User: The target is the cellobiose-specific IIB component of a sugar phosphotransferase system (PTS) from Bacillota.

Target sequence: MKKIVLICVAGMSTSLLVSHMRDAAKADNYECEINAYPIANAPNVIPEADIVLLGPQVKYMANKLKTEYPEKLIEAIDMRVYGMIDGKGALAQARRVMGE

Starting antibody Fv: VH: QVQLVQSGAEVKKPGASVKVSCKASGYTFTDYSTHWVRQAPGQGLEWIGEFYPLFRETNYNEKFKSKATMTVDTSTNTAYMELSSLRSEDTAVYYCASGEDLDIPGLMEYWGQGTLVTVSS VL: DIQMTQSPSSLSASVGDRVTITCSASSSLILFYWYQQKPGKAPKLLIYDASTLQSGVPSRFSGSGSGTDYTFTISSLQPEDIATYYCQQYYGSHTTFGQGTKVEIK

This is the structural model for those sequences.
């Protein structure tokens, strides 16, 4: 079971995106956990993640987080995917980065 | 050349509302955030919040969440900030500033000229 | 919210002096900026990402620091540098300015 962690700002767009990702995973019979957290929680949640997706407003942290967690997959969410609340697109990005 | 042109000075009584405008030109308005910042006479800068057009979301400083309402009109490239229930301590110059396309978040590279809002009885 | 402490609140120096302003933040996961504001004018961005000079900014201005502690320096103060200087931090879609440092010529 893959653990997909989003580091995003709190808000309606983040909540809807996670919900839409979970719907896409269910439709594909893909077993995963998908949860979003604020940047303050990053040290507590990144170690357990199979992939970390960064929301656009926290994308500026990407290089610092990659340096701090060099064996973790850490990628910024595609800006159009986030803005369109495209859960299928976000899940596809996560799976592609994981080599699936 | 980037320009942010704000509406003119306003004088209001306590309890009133005011709406400040900020018209943008010289860039693609929807690609950048717009910030609002205030400065009371003789005081420092205070961030009110920002609007992200790509997400159609507004991020407020909690201090101002019940005081300020930020909106935009993308057909006129104009940002608005409405202040409600004005008090004398709301007397300040209010600036709009153009943000960034999220590569350098929080950056305020271009500023409007400021709008003085005076609240007096 | 991230708290900012900017020091000093004001200073007076002679032309040619080295001027140093400091800011401390309550968190280390931030981006950091410096602004100049002349009387009656809007702020002007001088430095972004703690140490990168904005285009057109004279090289006598510099910034340094990381984590929670940041320094802004004018290597040789000029008469046109009379202004108030502000630090700014950005954290998770929110931002905060320091209290400002008023710089005057003796």

What is the site like?

Model: The target presents Val9, Pro56, Gln57 and Val58 on loops, and residues including Ser13, Ile39, Pro43, Lys59, Tyr60, Met61, Lys64, Leu65, Met79 and Tyr82 on helices. Numbering is sequential along each chain, heavy and light included. Every structure and binding effect described here is computed, not measured.

User: What does light Gly92 to Ala do?

Model: The starting design has no reliable pose, so this CDR-L3 glycine has no contacts to assign. The variant ranks higher and becomes the running best. The Ala92 backbone hydrogen-bonds to target Tyr60, perhaps because alanine restricts the loop to a suitable shape.

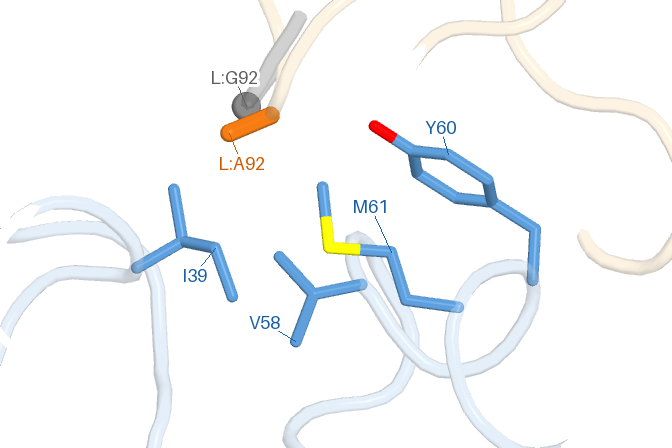
Light Gly92 to Ala, with the old residue gray, the new one orange, and target Ile39, Val58, Tyr60 and Met61 blue. The close-ups each come from a single predicted structure, whose polar contacts are dashed; the text counts only contacts that most of the models share.

User: And heavy Glu57 to Ser?

Model: This CDR-H2 glutamate hydrogen-bonds to target Ser13. The substitution is predicted to diminish binding greatly, so glutamate stays. The antibody can no longer be placed with confidence, and serine may be too short to reach the target.

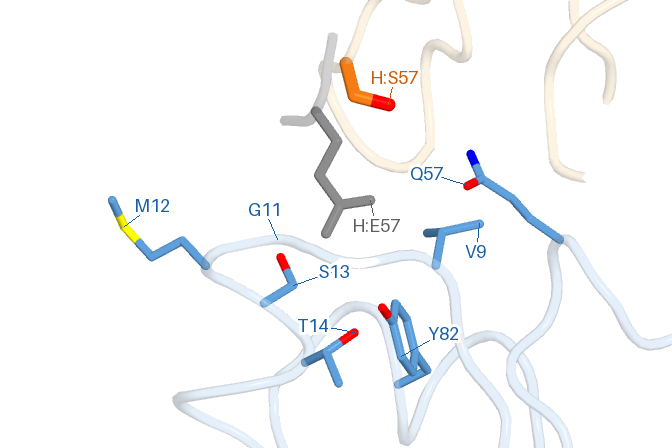
Heavy Glu57 to Ser, near target Ser13, Gln57 and Tyr82.

User: What about light Tyr91 to Arg?

Model: In CDR-L3, Tyr91 rests against target Ile39 and Met61. The variant ranks lower and is dropped. Its pose is uncertain, but a flexible, charged side chain probably suits these nonpolar neighbors poorly.

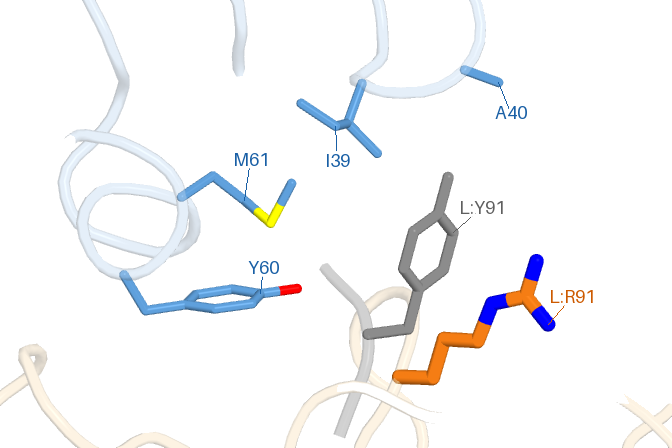
Light Tyr91 to Arg, near target Ile39 and Met61.

User: How does light Leu29 to Trp fare?

Model: This CDR-L1 leucine touches target Ile39, Met61 and Lys64. The modelled interaction gets stronger, making this the running best. Trp29 keeps those partners, adds target Ala42, Pro43 and Leu65, and forms a backbone hydrogen bond to target Tyr60. Its broad ring likely buries more nonpolar surface, outweighing light Tyr91's lost contact with target Met61.

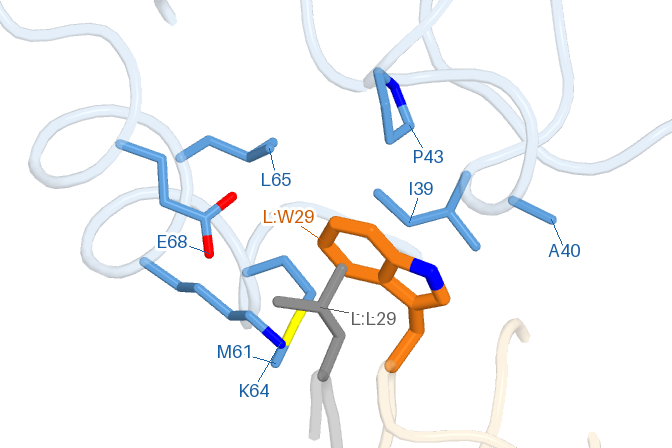
Light Leu29 to Trp, with target Ile39, Pro43, Met61, Lys64 and Leu65.

User: And light Tyr91 to Trp?

Model: Tyr91 now leans only on target Ile39. This variant ranks lower, so tyrosine remains. Tryptophan meets the same residue, and the contacts do not explain the decline.

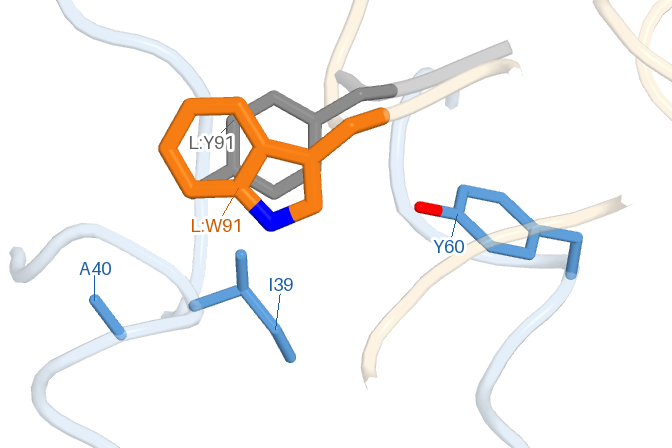
Light Tyr91 to Trp, beside target Ile39, Ala40 and Tyr60.

User: What about heavy Glu57 to Met with light Ser93 to Asn?

Model: In the running best, heavy Glu57 hydrogen-bonds to target Gln57, which light Ser93 also touches. Predicted binding is about the same, and neither substitution is kept. Both new residues contact target Gln57, and Asn93 adds target Val9, while heavy Phe55 loses target Pro56. Gains and losses may cancel.

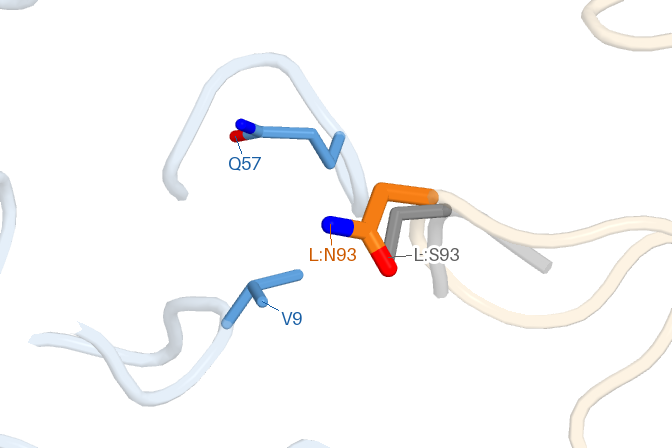
Light Ser93 to Asn, with target Val9 and Gln57.

User: And light Tyr91 to Gln with light Ala92 to Asp?

Model: Tyr91 contacts target Ile39, and the Ala92 backbone bonds to target Tyr60. The pair is predicted to diminish binding and is set aside. No dependable pose emerges, and the lost ring, the added charge or both could be responsible.

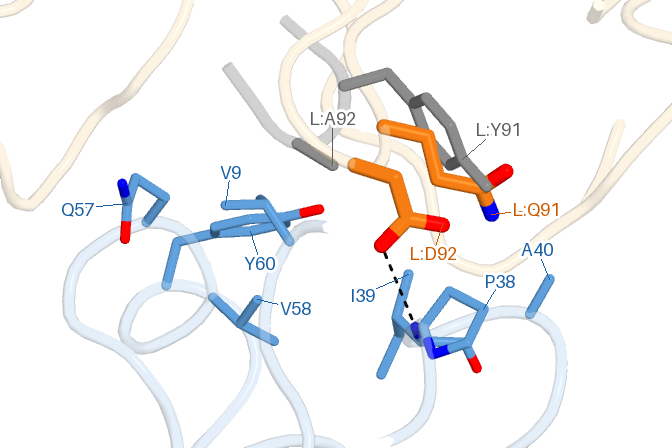
Light Tyr91 to Gln and Ala92 to Asp, near target Ile39, Gln57 and Tyr60.

User: What happens with heavy Glu57 to Phe plus light Tyr91 to Trp?

Model: The glutamate bonds to target Gln57, and the tyrosine touches target Ile39. The variant ranks lower and is not kept. Its placement is unclear, and since Trp91 alone already ranks lower, phenylalanine cannot be singled out.

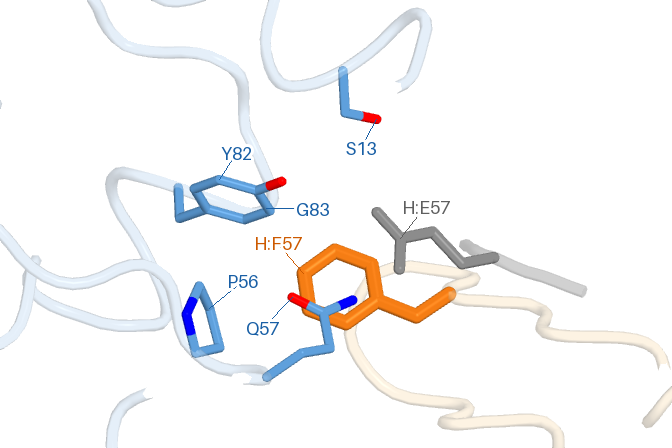
Heavy Glu57 to Phe, near target Ser13, Gln57 and Tyr82.

User: How about heavy Leu54 to Ile?

Model: This CDR-H2 leucine lies against target Met79. The ranking hardly moves, so leucine stays. Isoleucine makes the same contact, suggesting that either nonpolar shape serves.

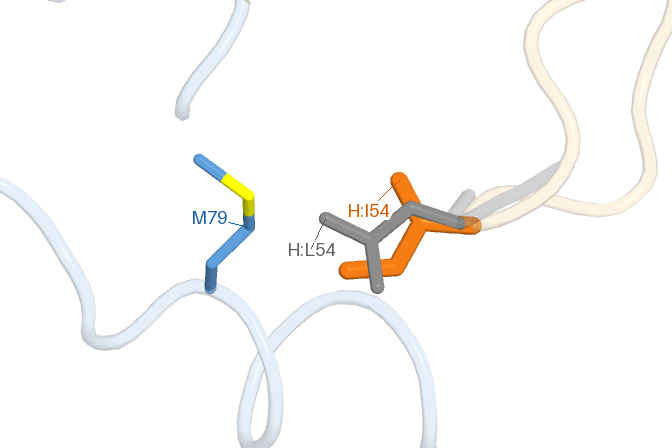
Heavy Leu54 to Ile, beside target Met79.

User: What does light Tyr90 to Gly do?

Model: Tyr90, in CDR-L3, sits against target Tyr60. The modelled interaction gets much weaker, and the running best stands. No convincing pose remains, plausibly because glycine removes the aromatic contact and loosens the loop.

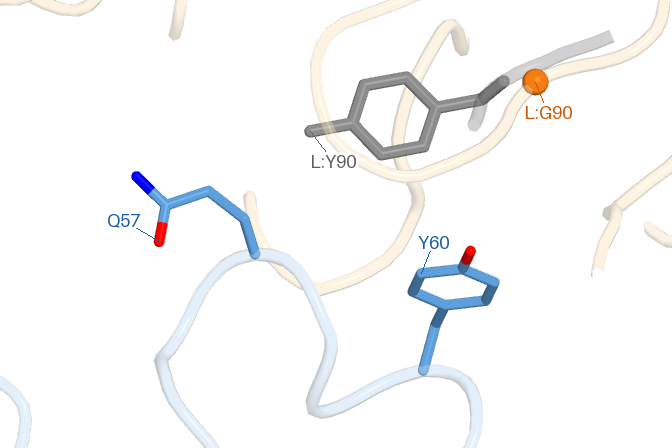
Light Tyr90 to Gly, with target Gln57 and Tyr60.

User: And light Tyr90 to Phe?

Model: The same contact with target Tyr60 is at stake. This variant ranks far lower and is discarded. Its pose is unresolved although only a hydroxyl is missing. That group seems important, but the contacts do not show why.

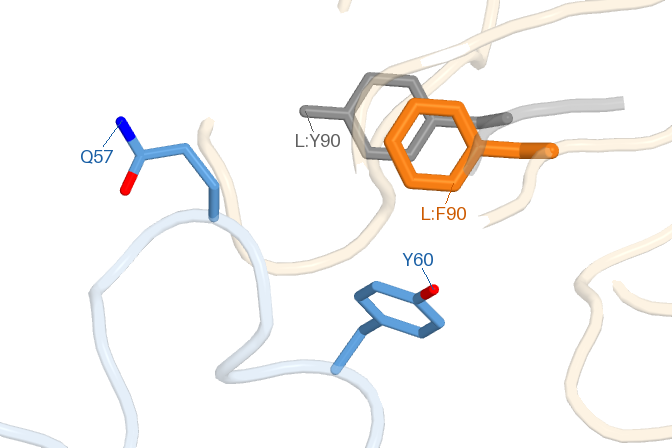
Light Tyr90 to Phe, with target Gln57 and Tyr60.

User: What about light Tyr90 to Trp?

Model: Again the ring against target Tyr60 is replaced. This is predicted to diminish binding, though less severely, and tyrosine stays. There is no trustworthy pose, suggesting that aromatic character alone is insufficient here.

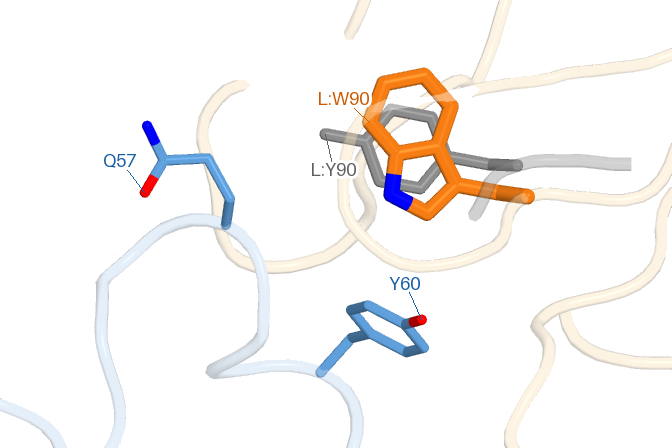
Light Tyr90 to Trp, with target Gln57 and Tyr60.

User: How does heavy Leu102 to Tyr fare?

Model: This CDR-H3 leucine touches target Met79. The modelled interaction is essentially unchanged, so leucine is retained. Tyrosine also meets Met79, and its extra bulk finds no new partner.

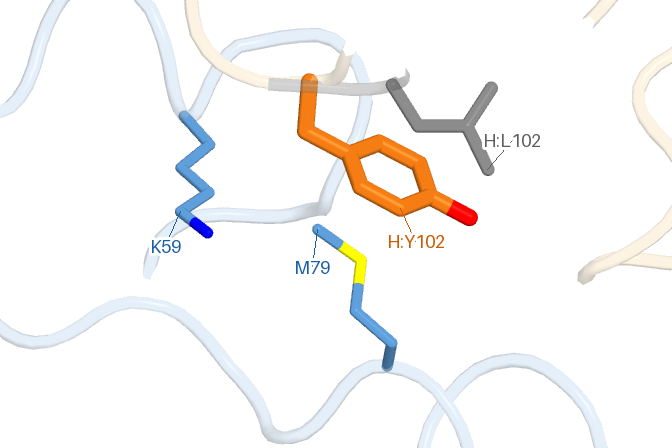
Heavy Leu102 to Tyr, near target Lys59 and Met79.

User: And heavy Phe55 to Ile?

Model: In CDR-H2, Phe55 nestles against target Pro56, Met79 and Tyr82. The substitution is predicted to boost binding and joins the running best. Ile55 holds those contacts and adds target Gln57, although light Trp29 loses target Pro43. The smaller, branched side chain may fit this surface more closely.

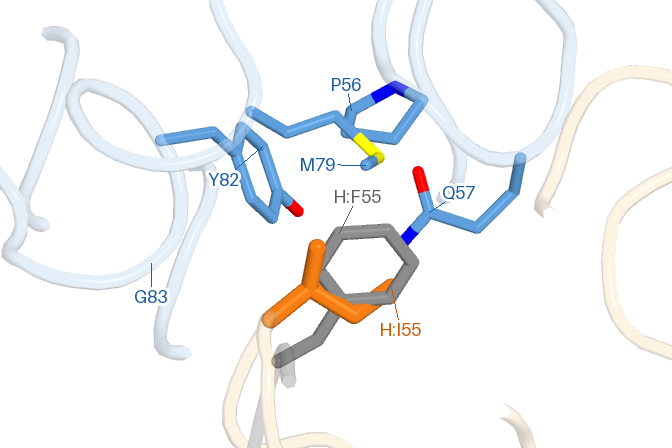
Heavy Phe55 to Ile, among target Pro56, Gln57, Met79 and Tyr82.

User: What about light Ile30 to Trp?

Model: This CDR-L1 isoleucine only grazes target Tyr60. The modelled interaction gets weaker, so isoleucine stays. Trp30 finds no lasting partner, and light Trp29 loses target Ile39, so the added bulk may disturb its neighbor.

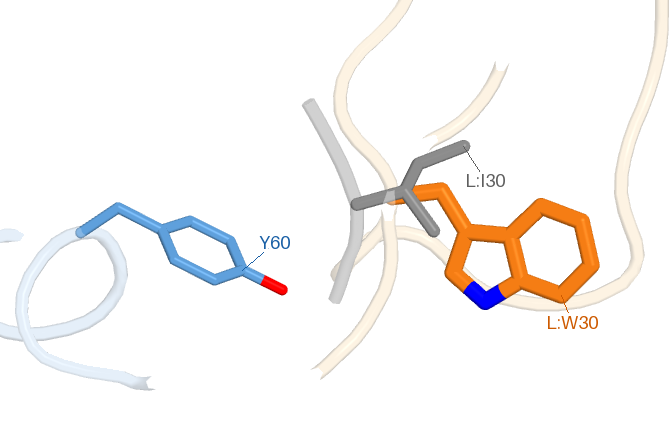
Light Ile30 to Trp, near target Tyr60.

User: And heavy Tyr52 to Trp with light Ser93 to Gly?

Model: Tyr52, in CDR-H2, has no consistent target contact, while Ser93 touches target Gln57. The variant ranks higher, and both substitutions are carried forward. Trp52 reaches target Pro56 and Gln57, Gly93 just brushes target Val9 and Gln57, and light Trp29 regains target Pro43. The larger ring's packing is a plausible cause, but neither substitution is tested alone.

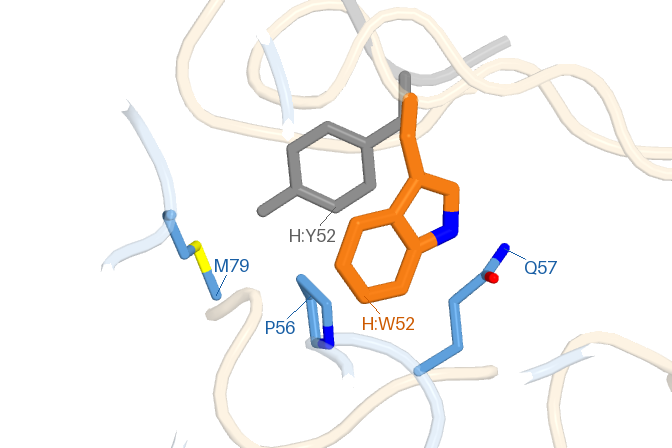
Heavy Tyr52 to Trp, with target Pro56, Gln57 and Met79.

User: What does heavy Arg56 to Leu do?

Model: This CDR-H2 arginine makes glancing contact with target Gly83. The variant ranks about level, and arginine remains. Leucine does not steadily engage the target, so this position probably contributes little.

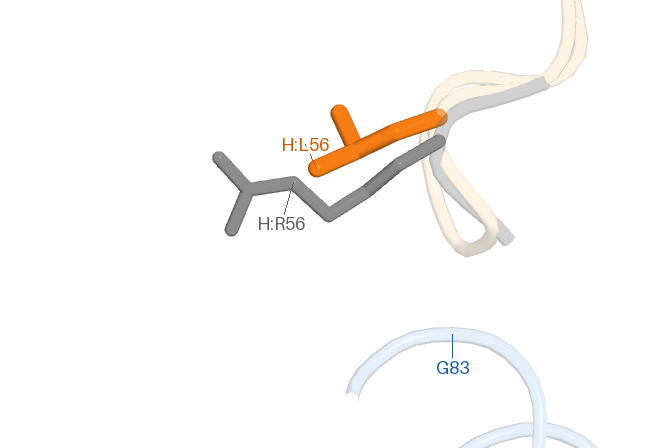
Heavy Arg56 to Leu, near target Gly83.

User: How about heavy Ile55 to Tyr with light Tyr90 to His?

Model: Ile55 contacts target Pro56, Gln57, Met79 and Tyr82, and Tyr90 meets target Tyr60. The pair is predicted to diminish binding sharply and is dropped. No reliable pose results. Losing Tyr90 could suffice, given its other replacements, but a ring at heavy position 55 may also cost something.

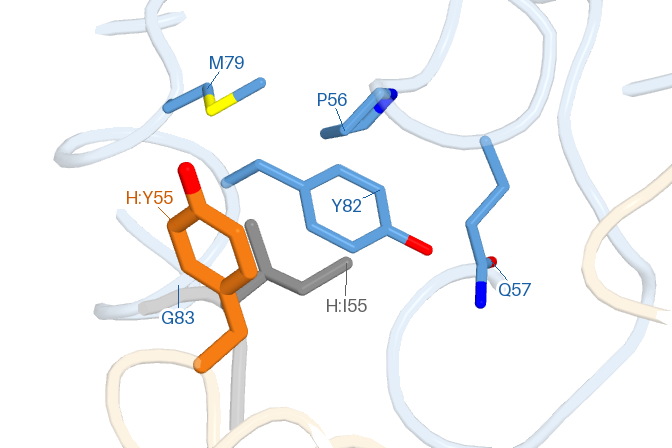
Heavy Ile55 to Tyr, overlaid on the earlier design's pose, with target Pro56, Gln57, Met79 and Tyr82.

User: Which design is best overall?

Model: It combines heavy Tyr52 to Trp and Phe55 to Ile with light Leu29 to Trp, Gly92 to Ala and Ser93 to Gly. It ranks far higher than the start, and its interface is predicted with moderate confidence.

Final design: VH: QVQLVQSGAEVKKPGASVKVSCKASGYTFTDYSTHWVRQAPGQGLEWIGEFWPLIRETNYNEKFKSKATMTVDTSTNTAYMELSSLRSEDTAVYYCASGEDLDIPGLMEYWGQGTLVTVSS VL: DIQMTQSPSSLSASVGDRVTITCSASSSWILFYWYQQKPGKAPKLLIYDASTLQSGVPSRFSGSGSGTDYTFTISSLQPEDIATYYCQQYYAGHTTFGQGTKVEIK

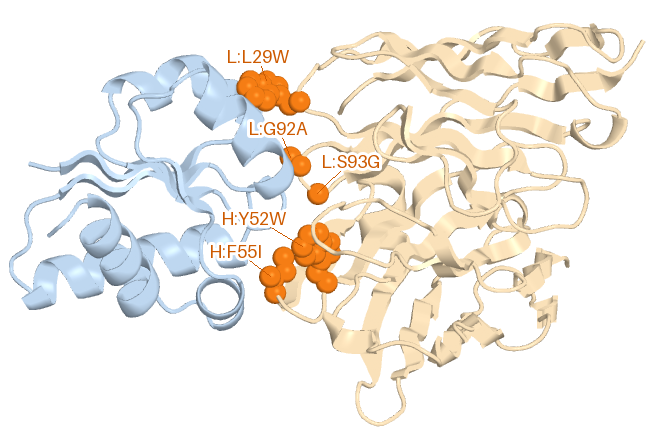
The whole final complex, with the target pale blue, the binder pale orange, and side chains that differ from the start as orange spheres.

User: What does this target want from a binder?

Model: The predictions favor surrounding target Tyr60, with tyrosine specifically at light 90 and alanine at light 92 for its backbone hydrogen bond, alongside light Leu31 and heavy Pro105. They also favor a broad tryptophan at light 29 across target Ile39, Pro43, Met61, Lys64 and Leu65, and tyrosine at light 91 against target Ile39.

On the heavy chain, they favor a branched, nonpolar isoleucine at 55 against target Pro56, Gln57, Met79 and Tyr82, and tryptophan at 52, at least when paired with light Gly93. Polar contacts complete the final model: heavy Glu57 hydrogen-bonds to target Ser13 and Tyr82, heavy Asn59 bonds to target Gln57, and heavy Asp103 forms a salt bridge with target Lys59.

Heavy 54, 56 and 102 tolerate the substitutions tried, without predicted gain. The predictions argue against replacing light Tyr90 or Tyr91, shortening heavy Glu57 to serine, or putting bulky tryptophan at light 30.